The binder covers a largely helical face of a DNA-binding protein, where exposed aromatic and leucine side chains lie beside arginines and short loops. It is a nanobody, with three recognition loops, CDR1 to CDR3, on a supporting framework. All structures and binding outcomes here are computed, and none comes from an assay.

Target sequence: MTPEIEELLERAKLSQKAAANLLRDGFANFAASRAYYSMFYMALLLFKGLSFSTHSAVIAAYGKEFAKTKLLDPEFHRLLLEAQDRRNIGDYGMIGGIEEKEAQEIIDWSKKFSRAAEKYFTQAF

Starting binder: DVQLVESGGGLVQAGGSLRLSCAASGFTFSDFIMYWGRQAPGKGREWVSGIDQSGSSIAYASSVKGRFTISRDNAKNTLYLQMNNLKPEDTALYYCVKDPDPFSLSLGGPDEFFYWGQGTQVTVSS

Here is the predicted structure of the unmutated complex.
Amino acid sequence: MTPEIEELLERAKLSQKAAANLLRDGFANFAASRAYYSMFYMALLLFKGLSFSTHSAVIAAYGKEFAKTKLLDPEFHRLLLEAQDRRNIGDYGMIGGIEEKEAQEIIDWSKKFSRAAEKYFTQAF
Amino acid sequence: DVQLVESGGGLVQAGGSLRLSCAASGFTFSDFIMYWGRQAPGKGREWVSGIDQSGSSIAYASSVKGRFTISRDNAKNTLYLQMNNLKPEDTALYYCVKDPDPFSLSLGGPDEFFYWGQGTQVTVSS
């Protein structure tokens, strides 16, 4: 495992722990942001640290290389897009932001995606 | 390099007020979610408040709601915490905290995950 892949895995784990901690403390919108980044780092891990210019480029690459090909469940592509969308809600000045239930859903998605991506990664390498 | 310099702490009697400031440098301040955290003697770190990039999305720990107000001035690269009606249980080292870089497109070197400043001491006497 290269240093870049180890860093991505560590960031994904730290993001997931931070999301749970923030949600427990009543910081649902910030928990959602951390849960999205957990998923994002796992998507980057699947590309073995290849560079991308934007978050949308990573999610599109996942769609093309893993979801369309069914190497991983196509539903995870939808969940990545949904998580990104829910993370951005506060950027337009919306009062209240994301609810606790919605943040918990993204955390749950991140756990499912992490398990699937790790299983794929260990089988392929 | 990222720097977060907290100031405005001190000794205050219960019921009093303090205003904390955090001067940020070494990154584009307006691109990041910012937080205040604290650590009381003998306890772990806890989140106090968070504010998004525009200042439109704000959260508070239940223990400080209605008493503390987080704000930011993106033109001055400064984060603030107005603390009113202070209680002895608010005694802690208060930290300015930067959210991780959401746009690290290459992980060729380690960035600090949550970056915590050095802290400013707030002591509330009864």
């Amino acid at each position: 495992m290269t240093p870049e892949i180890e860093e991505l895995l560590e960031r994904a784990k730290l993001s997931q722990k931070a999301a749970a901690n923030l949600l427990r403390d009543g910081f649902a919108n910030f928990a959602a942001s951390r849960a999205y980044y957990s998923m994002f780092y796992m998507a980057l891990l699947l590309f073995k640290g290849l560079s991308f210019s934007t978050h949308s480029a990573v999610i599109a690459a996942y769609g093309k290389e893993f979801a369309k090909t069914k190497l991983l469940d196509p539903e995870f592509h939808r969940l990545l897009l949904e998580a990104q969308d829910r993370r951005n809600i506060g950027d337009y000045g919306m009062i209240g932001g994301i609810e606790e239930k919605e943040a918990q859903e993204i955390i749950d998605w991140s756990k499912k995606f992490s398990r699937a991506a790790e299983k794929y990664f260990t089988q392929a390498f | 390099d990222v720097q977060l310099v907290e100031s405005g702490g001190g000794l205050v009697q219960a019921g009093g007020s303090l205003r904390l400031s955090c001067a940020a440098s070494g990154f584009t301040f307006s691109d990041f979610i910012m937080y205040w955290g604290r650590q009381a003697p003998g306890k772990g770190r806890e989140w106090v408040s968070g504010i998004d990039q525009s200042g439109s999305s704000i959260a508070y720990a239940s223990s400080v709601k209605g008493r503390f107000t987080i704000s930011r001035d993106n033109a001055k690269n400064t984060l603030y915490l107005q603390m009113n009606n202070l209680k002895p249980e608010d005694t802690a080292l208060y930290y300015c905290v930067k959210d991780p870089d959401p746009f690290s497109l290459s992980l060729g070197g380690p960035d600090e995950f949550f970056y915590w400043g050095q802290g400013t001491q707030v002591t509330v006497s009864s």

Numbering runs sequentially along each chain, not by an antibody scheme. At the start, the binder's Ile33, Tyr35, Trp47 and Ala59 cover a hydrophobic patch formed by the target's Leu22, Phe27 and Phe30. CDR3 forms salt bridges with the target's Arg11 and Arg34. Every edit is in the binder and is made on the parent sequence, the best so far.

## Design 1: three CDR3 positions

Leu105→Asp/Leu107→Ile/Glu112→Asp ranks lower than the start. In the parent sequence, Leu107 rests against the target's Glu7 and Arg11, while the other two residues have no steady partner. The variant cannot be placed with confidence, so contacts do not explain the decline.

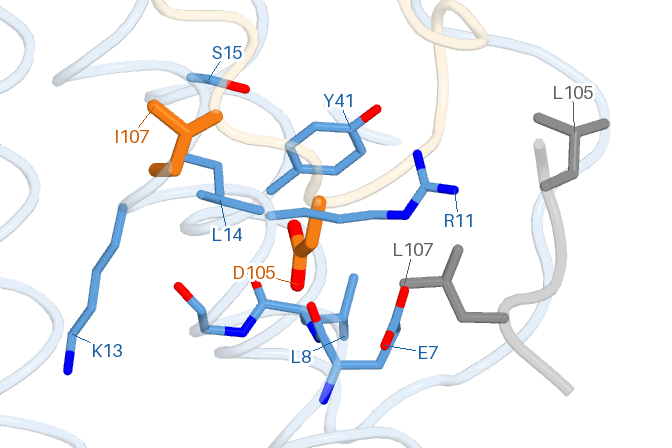
Leu107→Ile and Leu105→Asp are overlaid on the earlier pose near the target's Glu7, Arg11 and Leu14, with old side chains gray, new ones orange and target residues blue. The close-ups each come from a single predicted structure, whose polar contacts are dashed; some don't hold up in repeat predictions, and the text doesn't count them.

## Design 2: charge in CDR3

Asp99→Phe/Leu107→Lys/Pro110→Gln is predicted to weaken binding greatly. Phenylalanine cannot reproduce Asp99's salt bridge with the target's Arg34, and lysine may bring positive charge near the target's Arg11. Both explanations are tentative, since no reliable pose emerges.

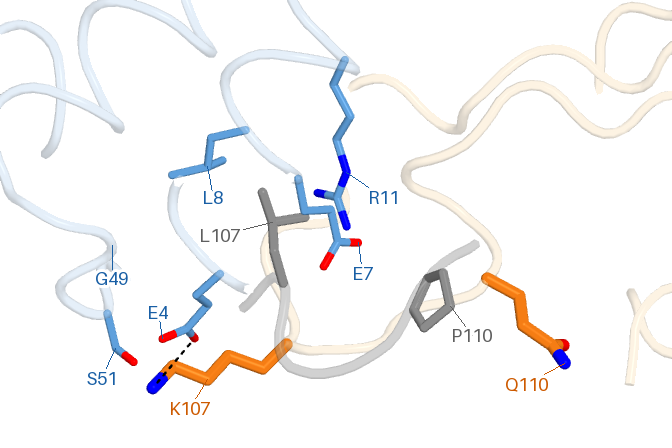
Leu107→Lys and Pro110→Gln are shown with the target's Glu4, Glu7, Leu8 and Arg11.

## Design 3: an edit in each loop

With Tyr35→Val/Ser56→Asn/Leu107→Val, the binder ranks far lower. Its Tyr35 lies against the target's Phe30, and a short valine would probably leave that ring less covered. The variant's placement is uncertain, however, and the parent sequence remains the starting binder.

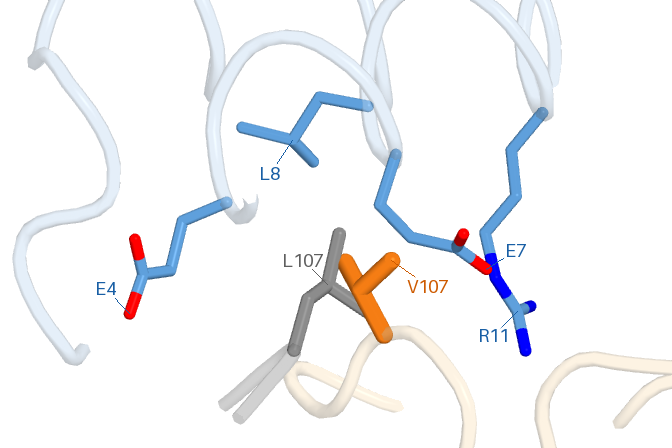
Leu107→Val is overlaid on the earlier pose beside the target's Glu7, Leu8 and Arg11.

## Design 4: methionine and two aspartates

Phe103→Met/Leu105→Asp/Glu112→Asp ranks higher and becomes the parent sequence. Phe103 had leaned on the target's His55, whereas Met103 only grazes the target's Ser33 and Arg87. Asp105 now lies against the target's Thr54, pairs backbone to backbone with its His55, and hydrogen-bonds to its Ser56. Asp112 just brushes the target's Arg11.

Unedited residues also find new partners. The binder's Asp101 forms a salt bridge with the target's Arg34 and a hydrogen bond with its Tyr41, and the binder's Leu107 now sits by the target's Phe40 and Phe52. CDR3 appears to have resettled. Both aspartates were also in design 1, so their value seems to depend on the rest of the loop.

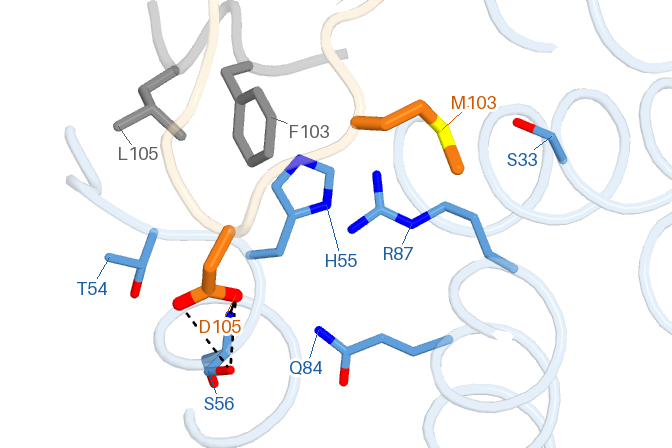
Leu105→Asp and Phe103→Met are shown by the target's Thr54, His55, Ser56 and Arg87, with the old binder overlaid on the new pose.

## Design 5: two conservative edits

Phe32→Tyr/Leu107→Ile is predicted to strengthen binding, and both edits are carried forward. Position 32 makes no steady contact with either side chain. Like leucine, Ile107 nestles against the target's Phe40, Phe52, Ser53 and Thr54 and forms a backbone hydrogen bond with that serine. Isoleucine's branching may suit an extended backbone, but the contacts show no clear source for the gain.

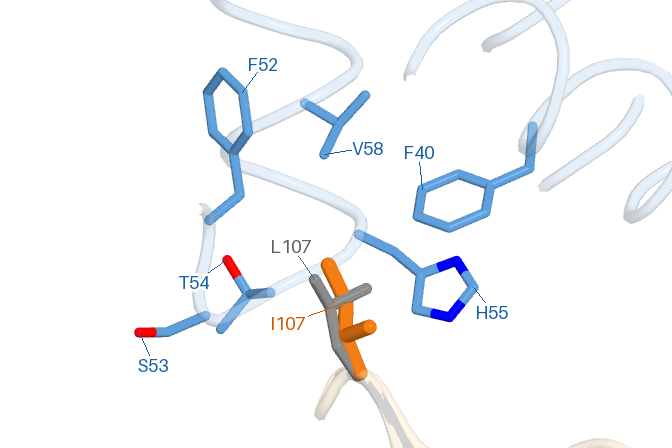
Leu107→Ile is shown among the target's Phe40, Phe52, Thr54 and His55.

## Design 6: moving an acid

Asp52→Ser/Pro100→Asp/Asp101→Gln is much less likely to bind, by the model. Ser52 removes a like-charge approach to the target's Asp91. Asp100 forms a salt bridge with the target's Arg34, while Gln101 loses that bridge but keeps the hydrogen bond to the target's Tyr41. Hydrogen bonds to the target's Asn29 and Arg11 also disappear. An acid one position earlier may be a poor substitute, especially at the cost of a loop-stiffening proline.

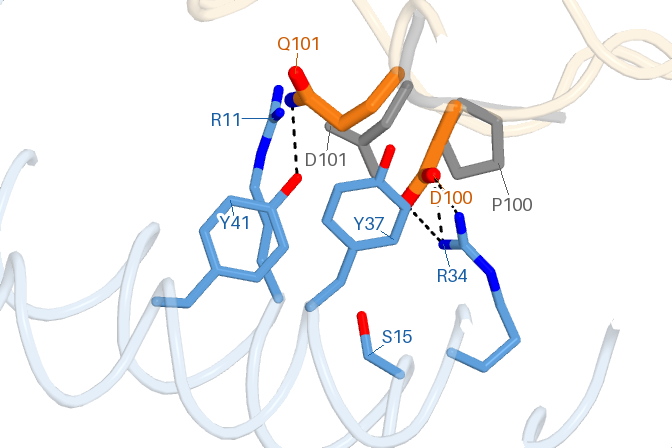
Asp101→Gln and Pro100→Asp are shown near the target's Arg34, Tyr37 and Tyr41.

## Design 7: relocating aromatic bulk

The ranking falls sharply with Tyr35→Val/Pro100→Trp/Asp101→Gln. The original residues cover the target's Phe30 and engage its Arg34. Valine is smaller, tryptophan is far bulkier and glutamine is uncharged, so any of them could disturb the fit. Without a dependable pose, the cause stays open.

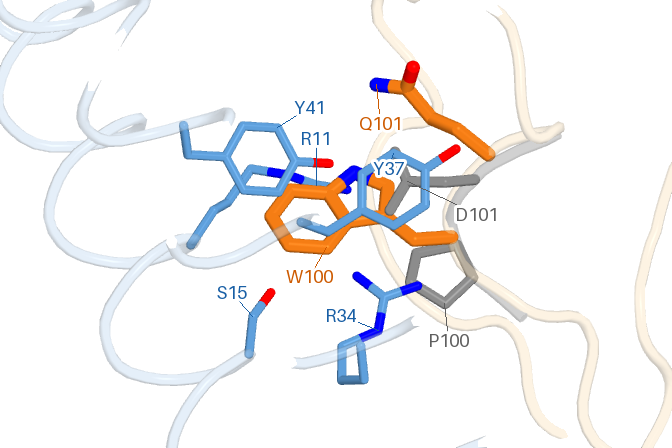
Pro100→Trp and Asp101→Gln are overlaid on the earlier pose by the target's Arg34, Tyr37 and Tyr41.

## Design 8: branched side chains

Ser56→Thr/Ser104→Val/Asp105→Ile ranks far below the parent sequence. Isoleucine has no side-chain oxygen to accept hydrogen bonds, and it leaves the target's Thr54–Ser56 stretch for its Leu8. The backbone at binder position 104 switches from the target's Arg87 to its Arg11, and Ile107 loses the target's Phe40 and Phe52. This part of CDR3 seems to need polar character to stay seated.

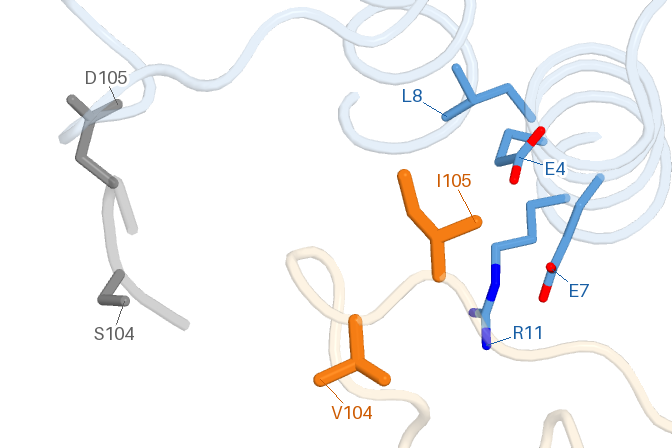
Asp105→Ile and Ser104→Val are shown near the target's Leu8 and Arg11, with the old binder overlaid on the new pose.

## Design 9: adjacent arginines

Predicted binding weakens markedly with Ile58→Leu/Pro102→Arg/Met103→Arg. Arg102 loses proline's backbone hydrogen bond to the target's Tyr37. Arg103 reaches the target's Tyr92 instead of resting on its Arg87. The binder's Asp101 trades the target's Arg34 and Tyr41 for its Ser33 and Arg87. Two positive charges plausibly unsettle a loop lying between target arginines.

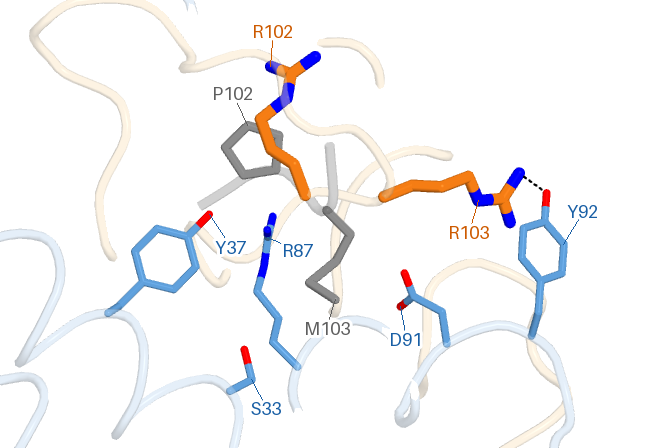
Met103→Arg and Pro102→Arg are shown with the target's Tyr37, Arg87 and Tyr92.

## Design 10: a charge reversal and two polar edits

Asp52→Arg/Asp105→Ser/Ser106→Gln ranks about level with the parent sequence, which is retained. Arg52 removes the like-charge approach to the target's Asp91, hydrogen-bonds to its Asn29 backbone and lies against its Phe30. Ser105 keeps the backbone pairing with the target's His55 but loses the bonds to the target's Ser56. Gains and losses may cancel.

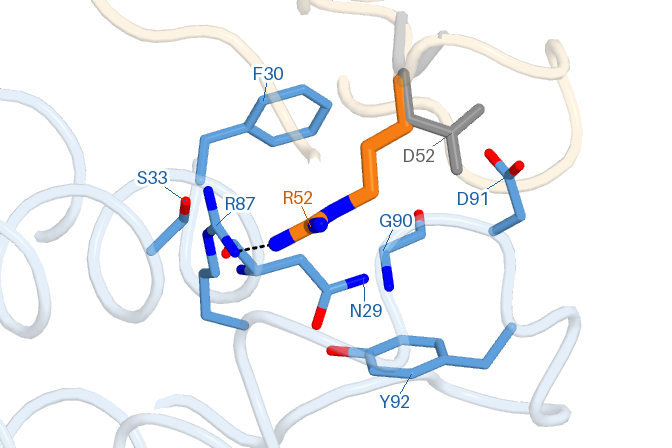
Asp52→Arg is shown beside the target's Asn29, Phe30, Gly90 and Asp91.

## Design 11: polar side chains along CDR3

By the model, Ser104→Thr/Ile107→Asn/Phe113→His is far less likely to bind. Thr104 preserves the backbone bond to the target's Arg87. Asn107 gains a hydrogen bond to the target's Phe52 backbone but no longer packs against that residue. His113 only skims the target's Leu14, which Phe113 had covered along with its Ser15. The extra hydrogen bond apparently cannot repay the lost hydrophobic contact.

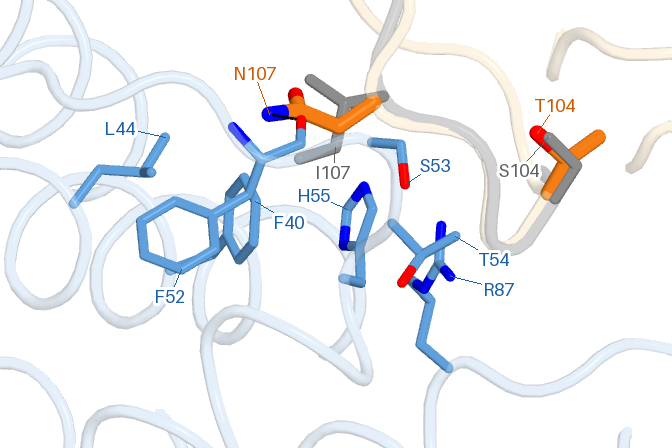
Ile107→Asn and Ser104→Thr are shown with the target's Phe40, Phe52, Ser53 and Arg87.

## Design 12: larger residues in mid-loop

Pro102→Trp/Ser104→Gln/Ser106→His ranks much lower. In the parent sequence, Pro102 bonds through its backbone to the target's Tyr37 and Arg87, and Ser104 does so to the same arginine. Larger side chains might crowd this close approach, although the variant has no trustworthy pose to confirm it.

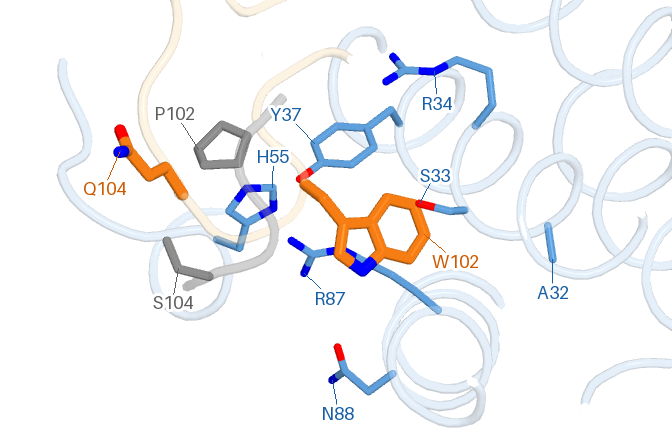
Pro102→Trp and Ser104→Gln are overlaid on the earlier pose near the target's Tyr37, His55 and Arg87.

## Design 13: charged residues at the rim

Gln53→Asp/Ser106→Arg/Gly109→Lys is predicted to strengthen binding and becomes the parent sequence. Asp53 gives up glutamine's hydrogen bond to the target's Asp91. Arg106, like serine, makes only glancing contact with the target's Ser53 and His55, and Lys109 has no steady partner. These contacts do not account for the improvement.

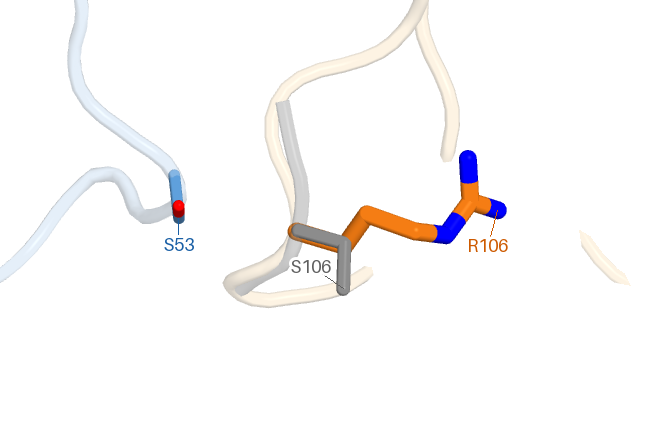
Ser106→Arg is shown beside the target's Ser53.

## Design 14: hydroxyls and side-chain size

Tyr35→Phe/Ser57→Tyr/Ile107→Val ranks far lower, and the pose shifts. Phe35 still meets the target's Phe30. Tyr57 lies against the target's Tyr92, losing serine's hydrogen bond to the target's Asn29. Val107 stays in the hydrophobic site but loses the backbone bond to the target's Ser53. Either loss could matter.

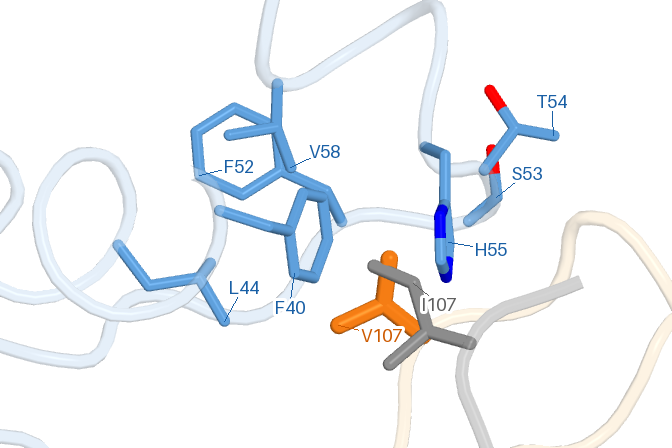
Ile107→Val is shown among the target's Phe40, Phe52, Thr54 and His55.

## Design 15: lysines around CDR2

Gly50→Lys/Ser57→Lys/Ser104→Thr is predicted to weaken binding severely. Gly50 sits close to the target's Phe27 and Phe30, probably leaving little room for lysine. Lys57 loses the bond to the target's Asn29, and Thr104 the bond to its Arg87. The binder shifts, and its Ile33, Trp47 and Ala59 each lose a contact with the hydrophobic patch.

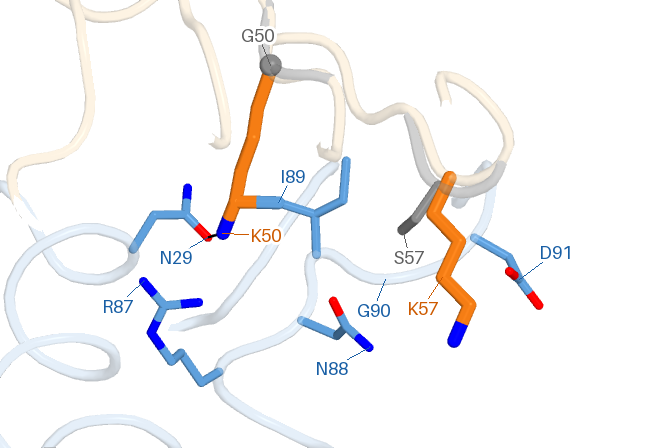
Gly50→Lys and Ser57→Lys are shown near the target's Asn29, Ile89 and Gly90, with the old binder overlaid on the new pose.

## What the predictions favor

Design 13 is the best overall, combining its edits with those of designs 4 and 5. It ranks far above the start, and its interface is predicted with confidence.

Final binder: DVQLVESGGGLVQAGGSLRLSCAASGFTFSDYIMYWGRQAPGKGREWVSGIDDSGSSIAYASSVKGRFTISRDNAKNTLYLQMNNLKPEDTALYYCVKDPDPMSDRIGKPDDFFYWGQGTQVTVSS

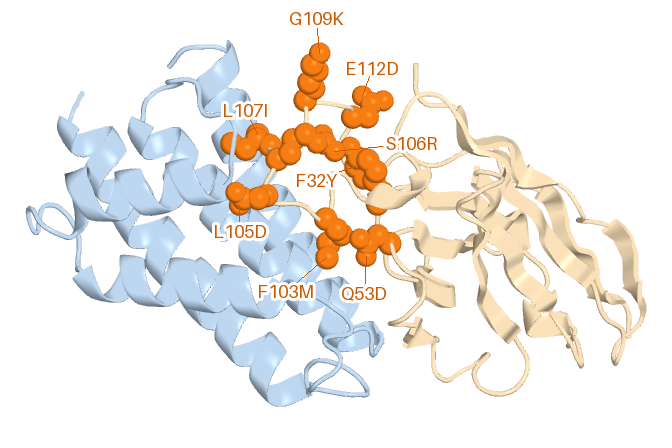
The final complex shows the target in pale blue and the binder in pale orange, with side chains that differ from the start as orange spheres.

Because edits came in groups, preferences at single positions are inferences. The predictions favor hydrophobic cover in three places: binder Ile33, Tyr35, Trp47 and Ala59 over the target's Leu22, Phe27 and Phe30; binder Phe113 and Phe114 on its Leu14 and Ala18; and isoleucine or leucine at binder position 107 against its Phe40 and Phe52.

Between these, they favor acids at binder positions 99 and 101 facing the target's Arg34, and a small polar residue at 105, such as aspartate, beside the target's His55 and Ser56. Compact binder residues Pro102 and Ser104 bring the backbone to the target's Arg87, while binder Ser57 bonds to the target's Asn29.

Charge is tolerated at the binder's rim. The predictions argue against bulky or basic replacements at binder positions 50, 57, 100 and 102, a hydrophobic residue in place of Asp105, and smaller or more polar residues at the hydrophobic anchors.